Student: The target is a YCII-related domain-containing protein from Cohnella.

Target sequence: MADFIVELPVLDASKAEKHLKAHIEFLDRLRESGVVLANGRFADGSGGLVIYRGESRESVQELVERDPFVANGVRSYIIREWLAKWGAGPSAARDLSGH

Starting nanobody, numbered sequentially: QVQLVESGGGLVQAGGSLRLSCAASGNIDDIITRGWYRQTPGSQRELVATIIAGPGGKAGNTNYVDSVKGRFTISGDNAKNTVYLQMSSLKPEDTAVYYCNLYTVNSRTGKPYDYWGQGTQVTVSS

Backbone model:
Amino acid sequence: MADFIVELPVLDASKAEKHLKAHIEFLDRLRESGVVLANGRFADGSGGLVIYRGESRESVQELVERDPFVANGVRSYIIREWLAKWGAGPSAARDLSGH
Amino acid sequence: QVQLVESGGGLVQAGGSLRLSCAASGNIDDIITRGWYRQTPGSQRELVATIIAGPGGKAGNTNYVDSVKGRFTISGDNAKNTVYLQMSSLKPEDTAVYYCNLYTVNSRTGKPYDYWGQGTQVTVSS
């Protein structure tokens, strides 16, 4: 298992409203399954970030391509393996509404 | 029109075991997750266990709610769109209606589909 940073830059913001609910549900389900560790929007509106945990870049890419925002051209994606060091820090400050 | 059918529920004494089964009436492609959820009257449906799709559609990692870890095991048969829940060391607090779930996103369109069974009652007597 490895950790991956997946950036989701905006491609076509005009499509976002149509696919937003499906995108949120997709990320909610993947967080439930433990595959998505965290996700959220960048405050500047340029897109979002999703932290995946998967067996390989290929397995993560297969899931990322099924994100409704990616599949419908709302956002693109950039996947980088991240050799993360996790703090002991508080989980309570986490934003649970992310997309 | 695909339907999910749960079976294997019933009444069992505390410390006992049950095996829940779920089968789809037809083929479902592109499954992302298979899961079991449970619900008691007056509460929201809660996750029990999931299997995420692995590379090339093979079964991937499992995840469990903390209260069932070490006691419940989720498994599935990818070829038949089935999911199972082996429940051991059952406790009265496990009493609930158990629902199977299959979640998919069409790989060509990005359109999600969420399939739920009708539920099977599990009752654990003290």
């Amino acid at each position: 298992m490895a950790d991956f940073i997946v950036e989701l830059p905006v491609l076509d913001a005009s499509k976002a409203e149509k696919h937003l609910k499906a995108h949120i549900e997709f990320l909610d389900r993947l967080r439930e399954s433990g595959v998505v560790l965290a996700n959220g929007r960048f405050a500047d509106g340029s897109g979002g970030l999703v932290i995946y945990r998967g067996e390989s870049r290929e397995s993560v890419q297969e899931l990322v391509e099924r994100d409704p925002f990616v599949a419908n051209g709302v956002r693109s994606y950039i996947i980088r393996e991240w050799l993360a060091k996790w703090g002991a820090g508080p989980s309570a400050a986490r934003d649970l509404s992310g997309h | 029109q695909v339907q999910l059918v749960e079976s294997g529920g019933g009444l069992v004494q505390a410390g006992g075991s049950l095996r829940l089964s779920c089968a789809a009436s037809g083929n479902i492609d592109d499954i992302i997750t298979r899961g079991w959820y449970r619900q008691t009257p007056g509460s929201q449906r809660e996750l029990v266990a999931t299997i995420i799709a692995g590379p090339g559609g093979k079964a991937g990692n499992t995840n469990y709610v903390d209260s069932v870890k070490g006691r419940f095991t989720i498994s599935g048969d990818n070829a038949k769109n089935t999911v199972y829940l082996q429940m051991s060391s059952l406790k009265p607090e496990d009493t609930a209606v158990y629902y199977c779930n299959l979640y998919t996103v069409n790989s060509r369109t990005g359109k999600p589909y969420d399939y739920w069974g009708q539920g099977t009652q599990v009752t654990v007597s003290s």

Tutor: All structures and binding outcomes here are computed predictions, not measurements.

Student: What does tyrosine 103 to histidine do in the binder's CDR3?

Tutor: It comes out far behind in the prediction. Tyr103 lies against target Phe26 and Arg29, whereas with histidine the model finds no reliable placement for the binder. A smaller, more polar ring probably covers that surface poorly.

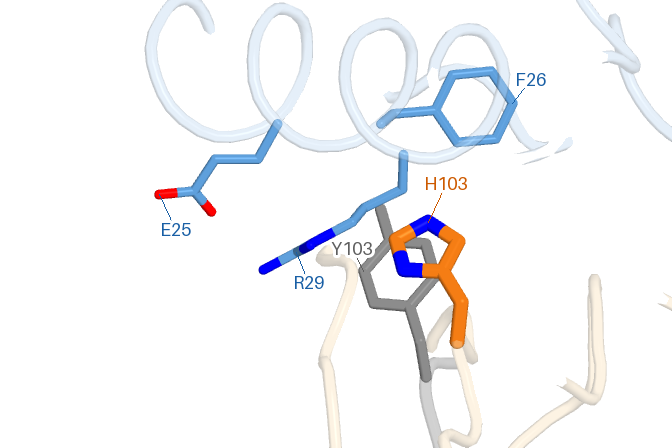
Tyrosine 103 to histidine beside target Glu25, Phe26 and Arg29, with the old side chain gray, the new one orange and the target blue. The close-ups each come from a single predicted structure, whose polar contacts are dashed; some don't hold up in repeat predictions, and the text doesn't count them.

Student: And valine 105 to threonine, also in CDR3?

Tutor: That is predicted to be advantageous, and joins the parent sequence. Val105 touches target Arg66 and hydrogen-bonds to it through the backbone. Threonine keeps the backbone bond and adds one from its hydroxyl, while binder Thr104 also bonds to Arg66. A similarly shaped but polar residue seems to suit this arginine.

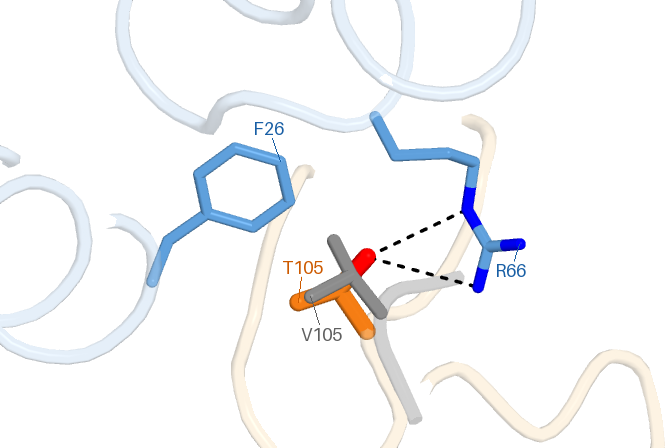
Valine 105 to threonine, with target Phe26 and Arg66.

Student: What about glycine 110 to aspartate in that loop?

Tutor: It scores far below the parent sequence. Gly110 only grazes target Ala22, Pro68, Ala71 and Asn72. Aspartate hydrogen-bonds to target His19 and Asn72, but binder Thr104 and the Thr105 backbone lose their bonds to Arg66. Accommodating a side chain may displace the loop.

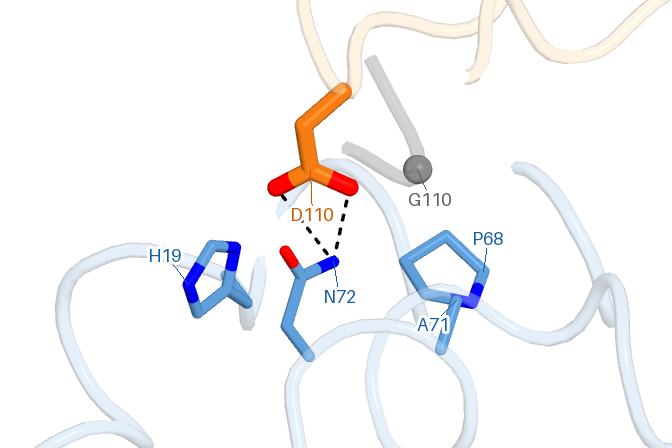
Glycine 110 to aspartate, with target His19, Pro68, Ala71 and Asn72.

Student: How does threonine 105 to aspartate fare?

Tutor: It is much less likely to bind, by the model. A salt bridge to target Arg66 replaces threonine's hydrogen bonds, and the backbone bond to that arginine shifts from binder Asp30 to Ile31. Charge pairing apparently cannot make up for the altered geometry.

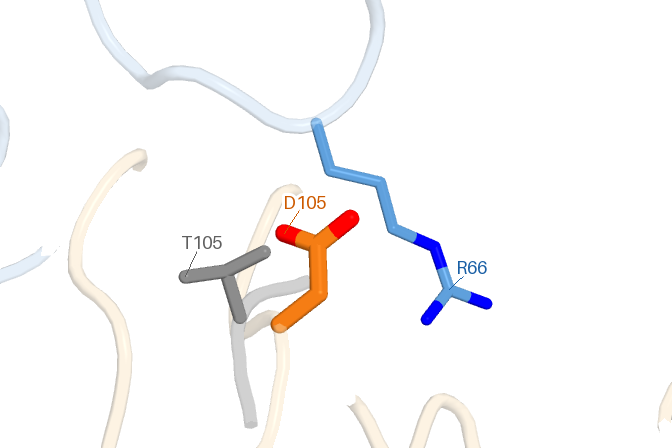
Threonine 105 to aspartate, with target Arg66.

Student: In CDR1, what follows from threonine 33 to tyrosine?

Tutor: It comes out behind in the prediction. Binder Thr33 just brushes target Arg29 and Ser33; tyrosine presses against both and hydrogen-bonds to target Glu32. However, binder Thr105 trades a bond to Arg66's side chain for one to its backbone. The ring may be too bulky, though the contacts don't settle it.

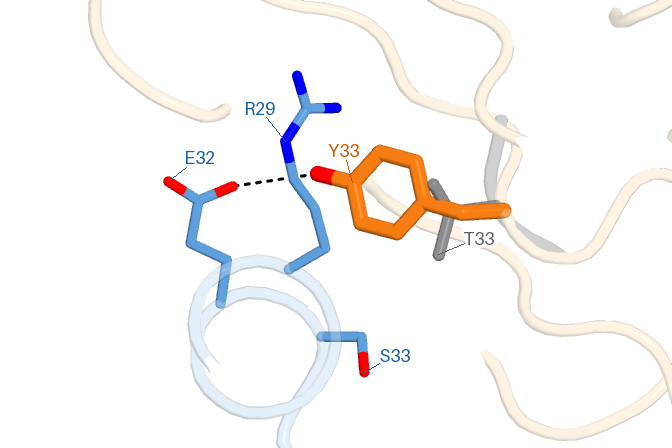
Threonine 33 to tyrosine, with target Arg29, Glu32 and Ser33.

Student: And tyrosine 103 to phenylalanine?

Tutor: The model finds it damaging, though less so than histidine. Tyrosine contacts target Glu25, Phe26 and Arg29 in the parent sequence, while phenylalanine retains only Arg29. The hydroxyl may help seat the ring.

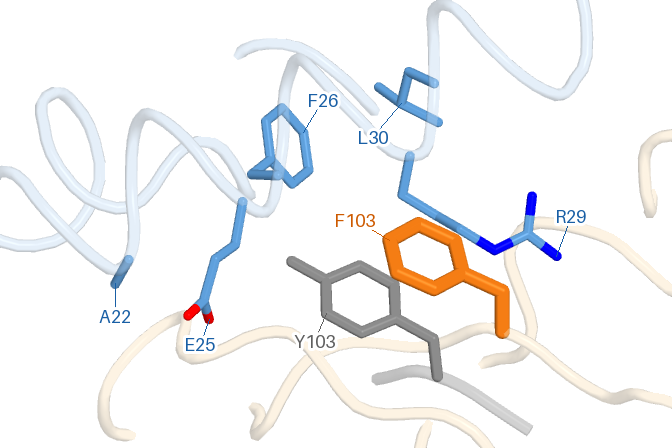
Tyrosine 103 to phenylalanine, with target Ala22, Glu25, Phe26, Arg29 and Leu30.

Student: What happens next door with threonine 104 to valine?

Tutor: That scores well below the parent sequence. Valine has threonine's shape but cannot hydrogen-bond to target Arg66, and the backbone bonds from binder Asp30 and Thr105 to that arginine vanish too. Thr104's hydroxyl seems to support the surrounding network.

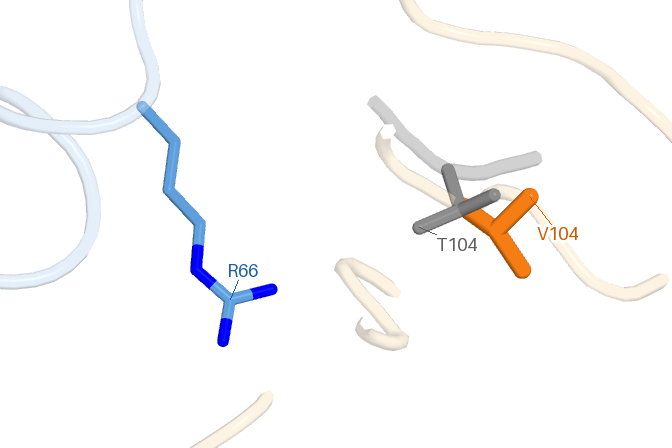
Threonine 104 to valine, with target Arg66.

Student: What about aspartate 114 to glycine in CDR3?

Tutor: It is predicted to be very damaging. Asp114 forms a salt bridge with target Arg29, despite sitting near the negative target Glu25. Glycine makes no lasting contact, so the bridge probably outweighs any repulsion, although added flexibility could also hurt.

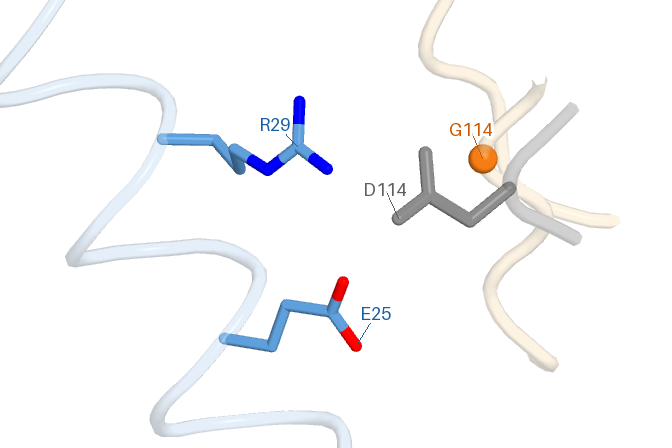
Aspartate 114 to glycine, with target Glu25 and Arg29.

Student: Suppose threonine 33 to isoleucine comes together with glycine 56 to lysine in CDR2?

Tutor: The pair comes out ahead in the prediction, and both enter the parent sequence. Isoleucine turns threonine's glancing contact into nonpolar packing with target Arg29 and Leu30. Lys56 skims target Glu58 and Glu62, where glycine had no steady contact, and binder Thr105 gains a bond to Arg66's backbone. Packing and charge could both help, so neither substitution gets sole credit.

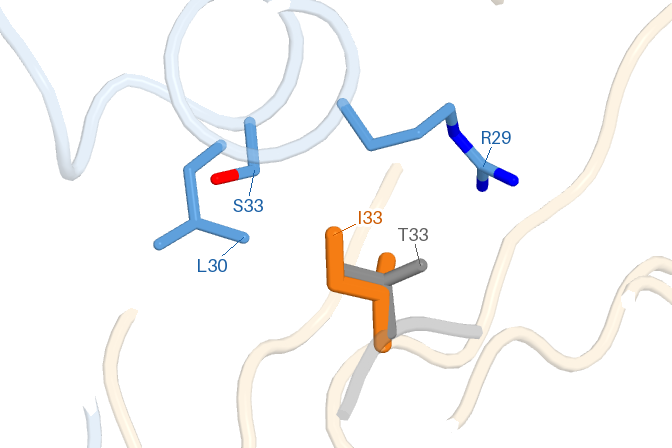
Threonine 33 to isoleucine, with target Arg29, Leu30 and Ser33.

Student: And glycine 110 to arginine?

Tutor: It falls far behind in the prediction. Arginine rests against target Ala71, which glycine only grazed, but binder Thr104 and the Thr105 backbone lose their bonds to Arg66, as with aspartate. Opposite charges causing the same losses suggests that the loop needs glycine's smallness or flexibility.

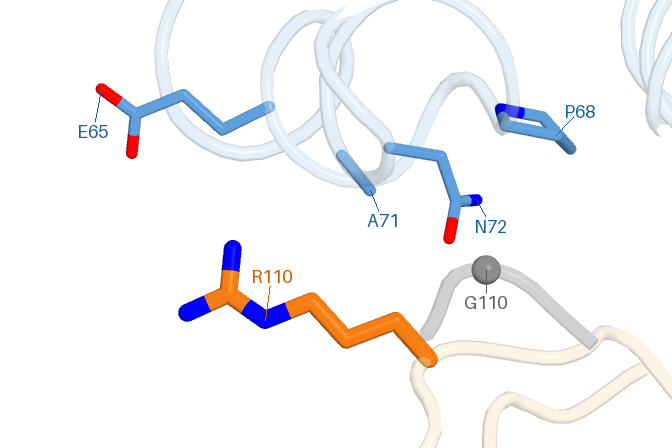
Glycine 110 to arginine, with target Glu65, Pro68, Ala71 and Asn72.

Student: How about threonine 105 to lysine?

Tutor: By the model, binding becomes much less likely. Threonine bonds to both the side chain and backbone of target Arg66; with lysine, no convincing complex emerges. A long, positive side chain plausibly crowds and repels the arginine.

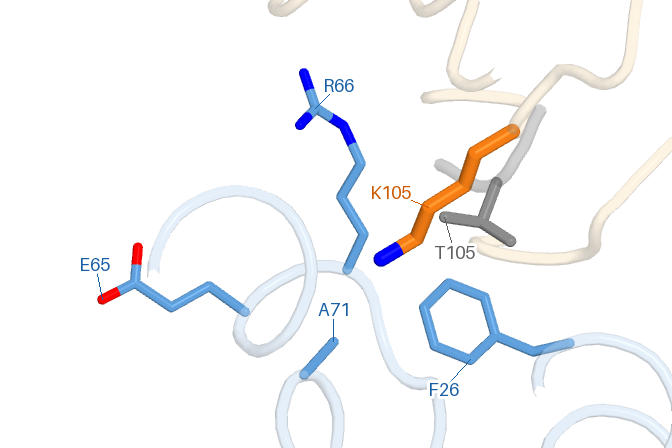
Threonine 105 to lysine, with target Phe26, Glu65, Arg66 and Ala71.

Student: What of isoleucine 33 to valine, combined with proline 112 to isoleucine in CDR3?

Tutor: Together they score far below the parent sequence. Valine gives up isoleucine's packing with target Arg29 and Leu30. Ile112 keeps proline's contact with target Ala22 and adds Glu25, but binder Tyr103 loses Glu25 and Phe26. Shorter reach at 33, lost rigidity at 112, or both could be responsible.

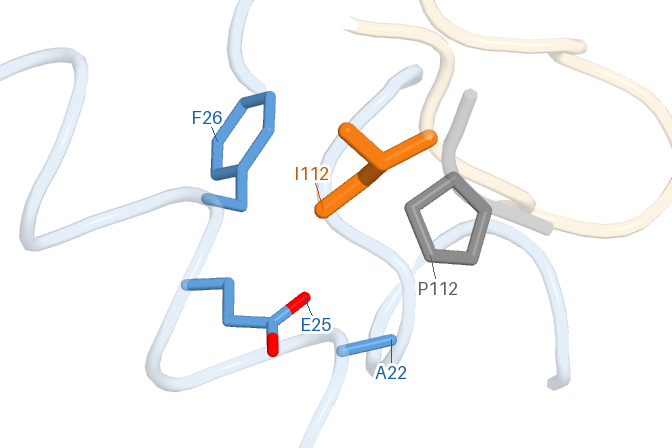
Proline 112 to isoleucine, with target Ala22, Glu25 and Phe26.

Student: And isoleucine 52 to valine in CDR2?

Tutor: It scores above the parent sequence and is carried forward. Valine keeps isoleucine's contacts with target Val35 and Leu63 and adds Leu30, while binder Asn61 now meets Val35. The smaller side chain may let this hydrophobic patch fit more snugly.

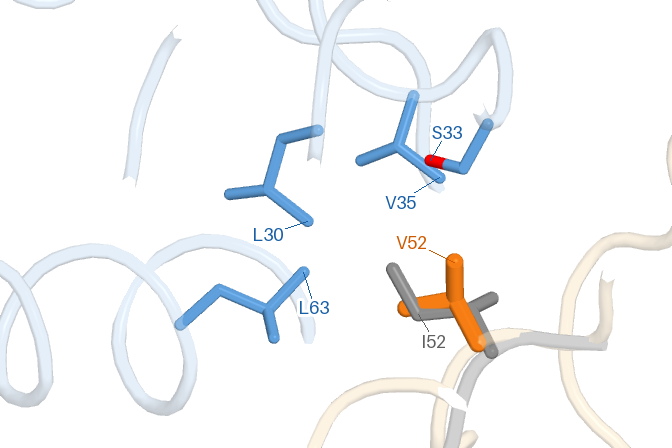
Isoleucine 52 to valine, with target Leu30, Ser33, Val35 and Leu63.

Student: What does isoleucine 33 to glutamine do?

Tutor: The prediction puts it far behind. Glutamine hydrogen-bonds to target Ser33 but abandons isoleucine's packing with Arg29 and Leu30, and binder Val52 loses Leu30 as well. A polar amide seems a poor exchange for nonpolar contact here.

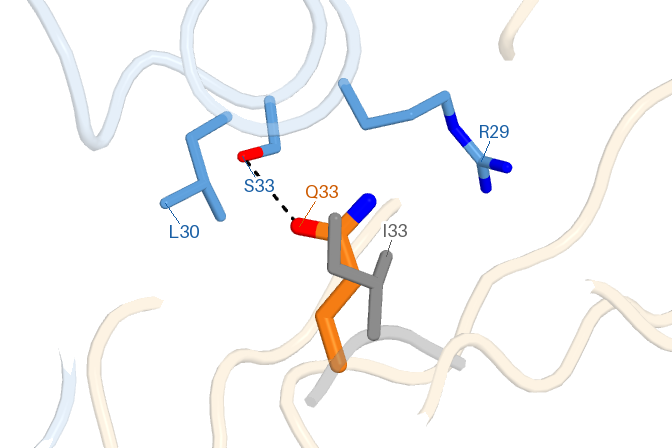
Isoleucine 33 to glutamine, with target Arg29, Leu30 and Ser33.

Student: And proline 55 to glycine in CDR2, with threonine 104 to proline?

Tutor: That combination is predicted to be highly damaging. Glycine loosens Pro55's contact with target Ser59. Pro104 cannot hydrogen-bond to target Arg66, and binder Asp30 and Thr105 lose their backbone bonds to it. This resembles valine at 104, but the two substitutions' effects cannot be separated.

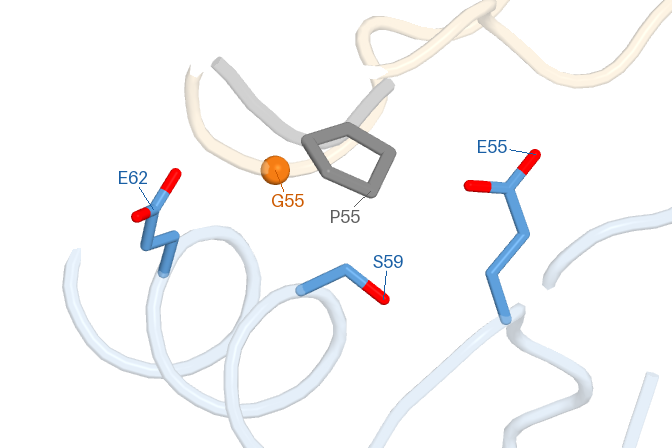
Proline 55 to glycine, with target Glu55, Ser59 and Glu62.

Student: How does tyrosine 103 to serine fare?

Tutor: It is far less likely to bind, by the model, which cannot place the binder with confidence. Serine offers a hydroxyl but no ring to cover target Phe26 and Arg29. Taken with histidine and phenylalanine, this suggests that both tyrosine's large ring and its hydroxyl matter.

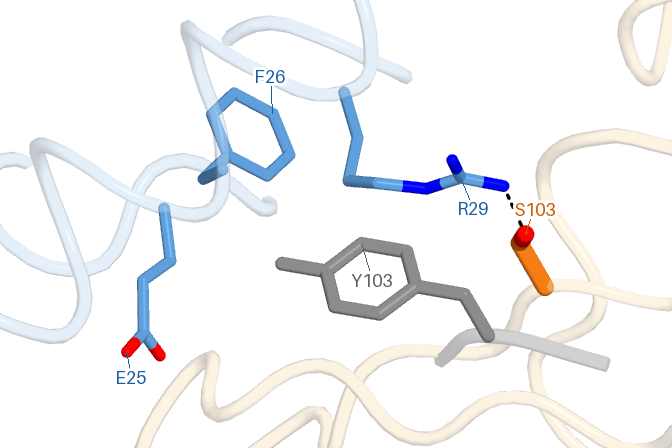
Tyrosine 103 to serine, with target Glu25, Phe26 and Arg29.

Student: Which design is best overall?

Tutor: The one combining threonine 33 to isoleucine, isoleucine 52 to valine, glycine 56 to lysine and valine 105 to threonine. It comes out far ahead of the start, with a confidently predicted interface.

Its sequence: QVQLVESGGGLVQAGGSLRLSCAASGNIDDIIIRGWYRQTPGSQRELVATIVAGPKGKAGNTNYVDSVKGRFTISGDNAKNTVYLQMSSLKPEDTAVYYCNLYTTNSRTGKPYDYWGQGTQVTVSS

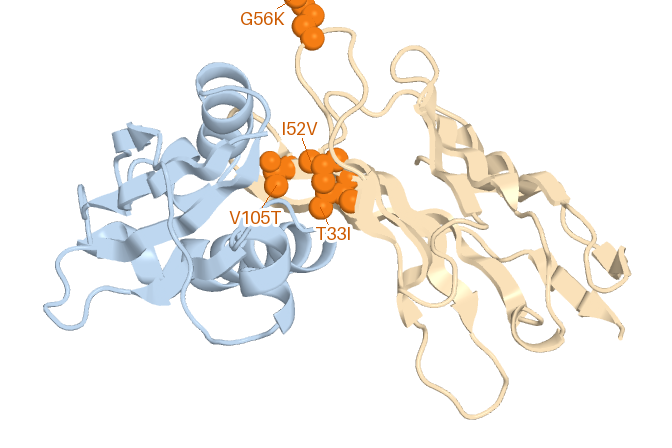
The whole final complex, with the target pale blue, the binder pale orange and side chains that differ from the start as orange spheres.

Student: So what does this target want from a binder?

Tutor: The predictions favor a hydrogen-bond network around target Arg66, supplied by small, neutral threonines at binder 104 and 105 and by the Asp30 backbone. Glycine at 110 appears to let that network form. Around target Phe26 and Arg29, they favor tyrosine at 103 for packing and aspartate at 114 for a salt bridge. The hydrophobic patch of target Leu30, Val35 and Leu63 suits branched nonpolar side chains, isoleucine at 33 and valine at 52. Binder Tyr37 and Asn63 also hydrogen-bond to target Glu32, though neither is varied here.

The predictions argue against charge at binder 105 or 110, removing the hydroxyl at 104 or the acid at 114, shrinking Tyr103, and bulky or polar residues at 33. A new hydrogen bond or salt bridge is expected to be a poor bargain when it disturbs the Arg66 network or the packing around Leu30.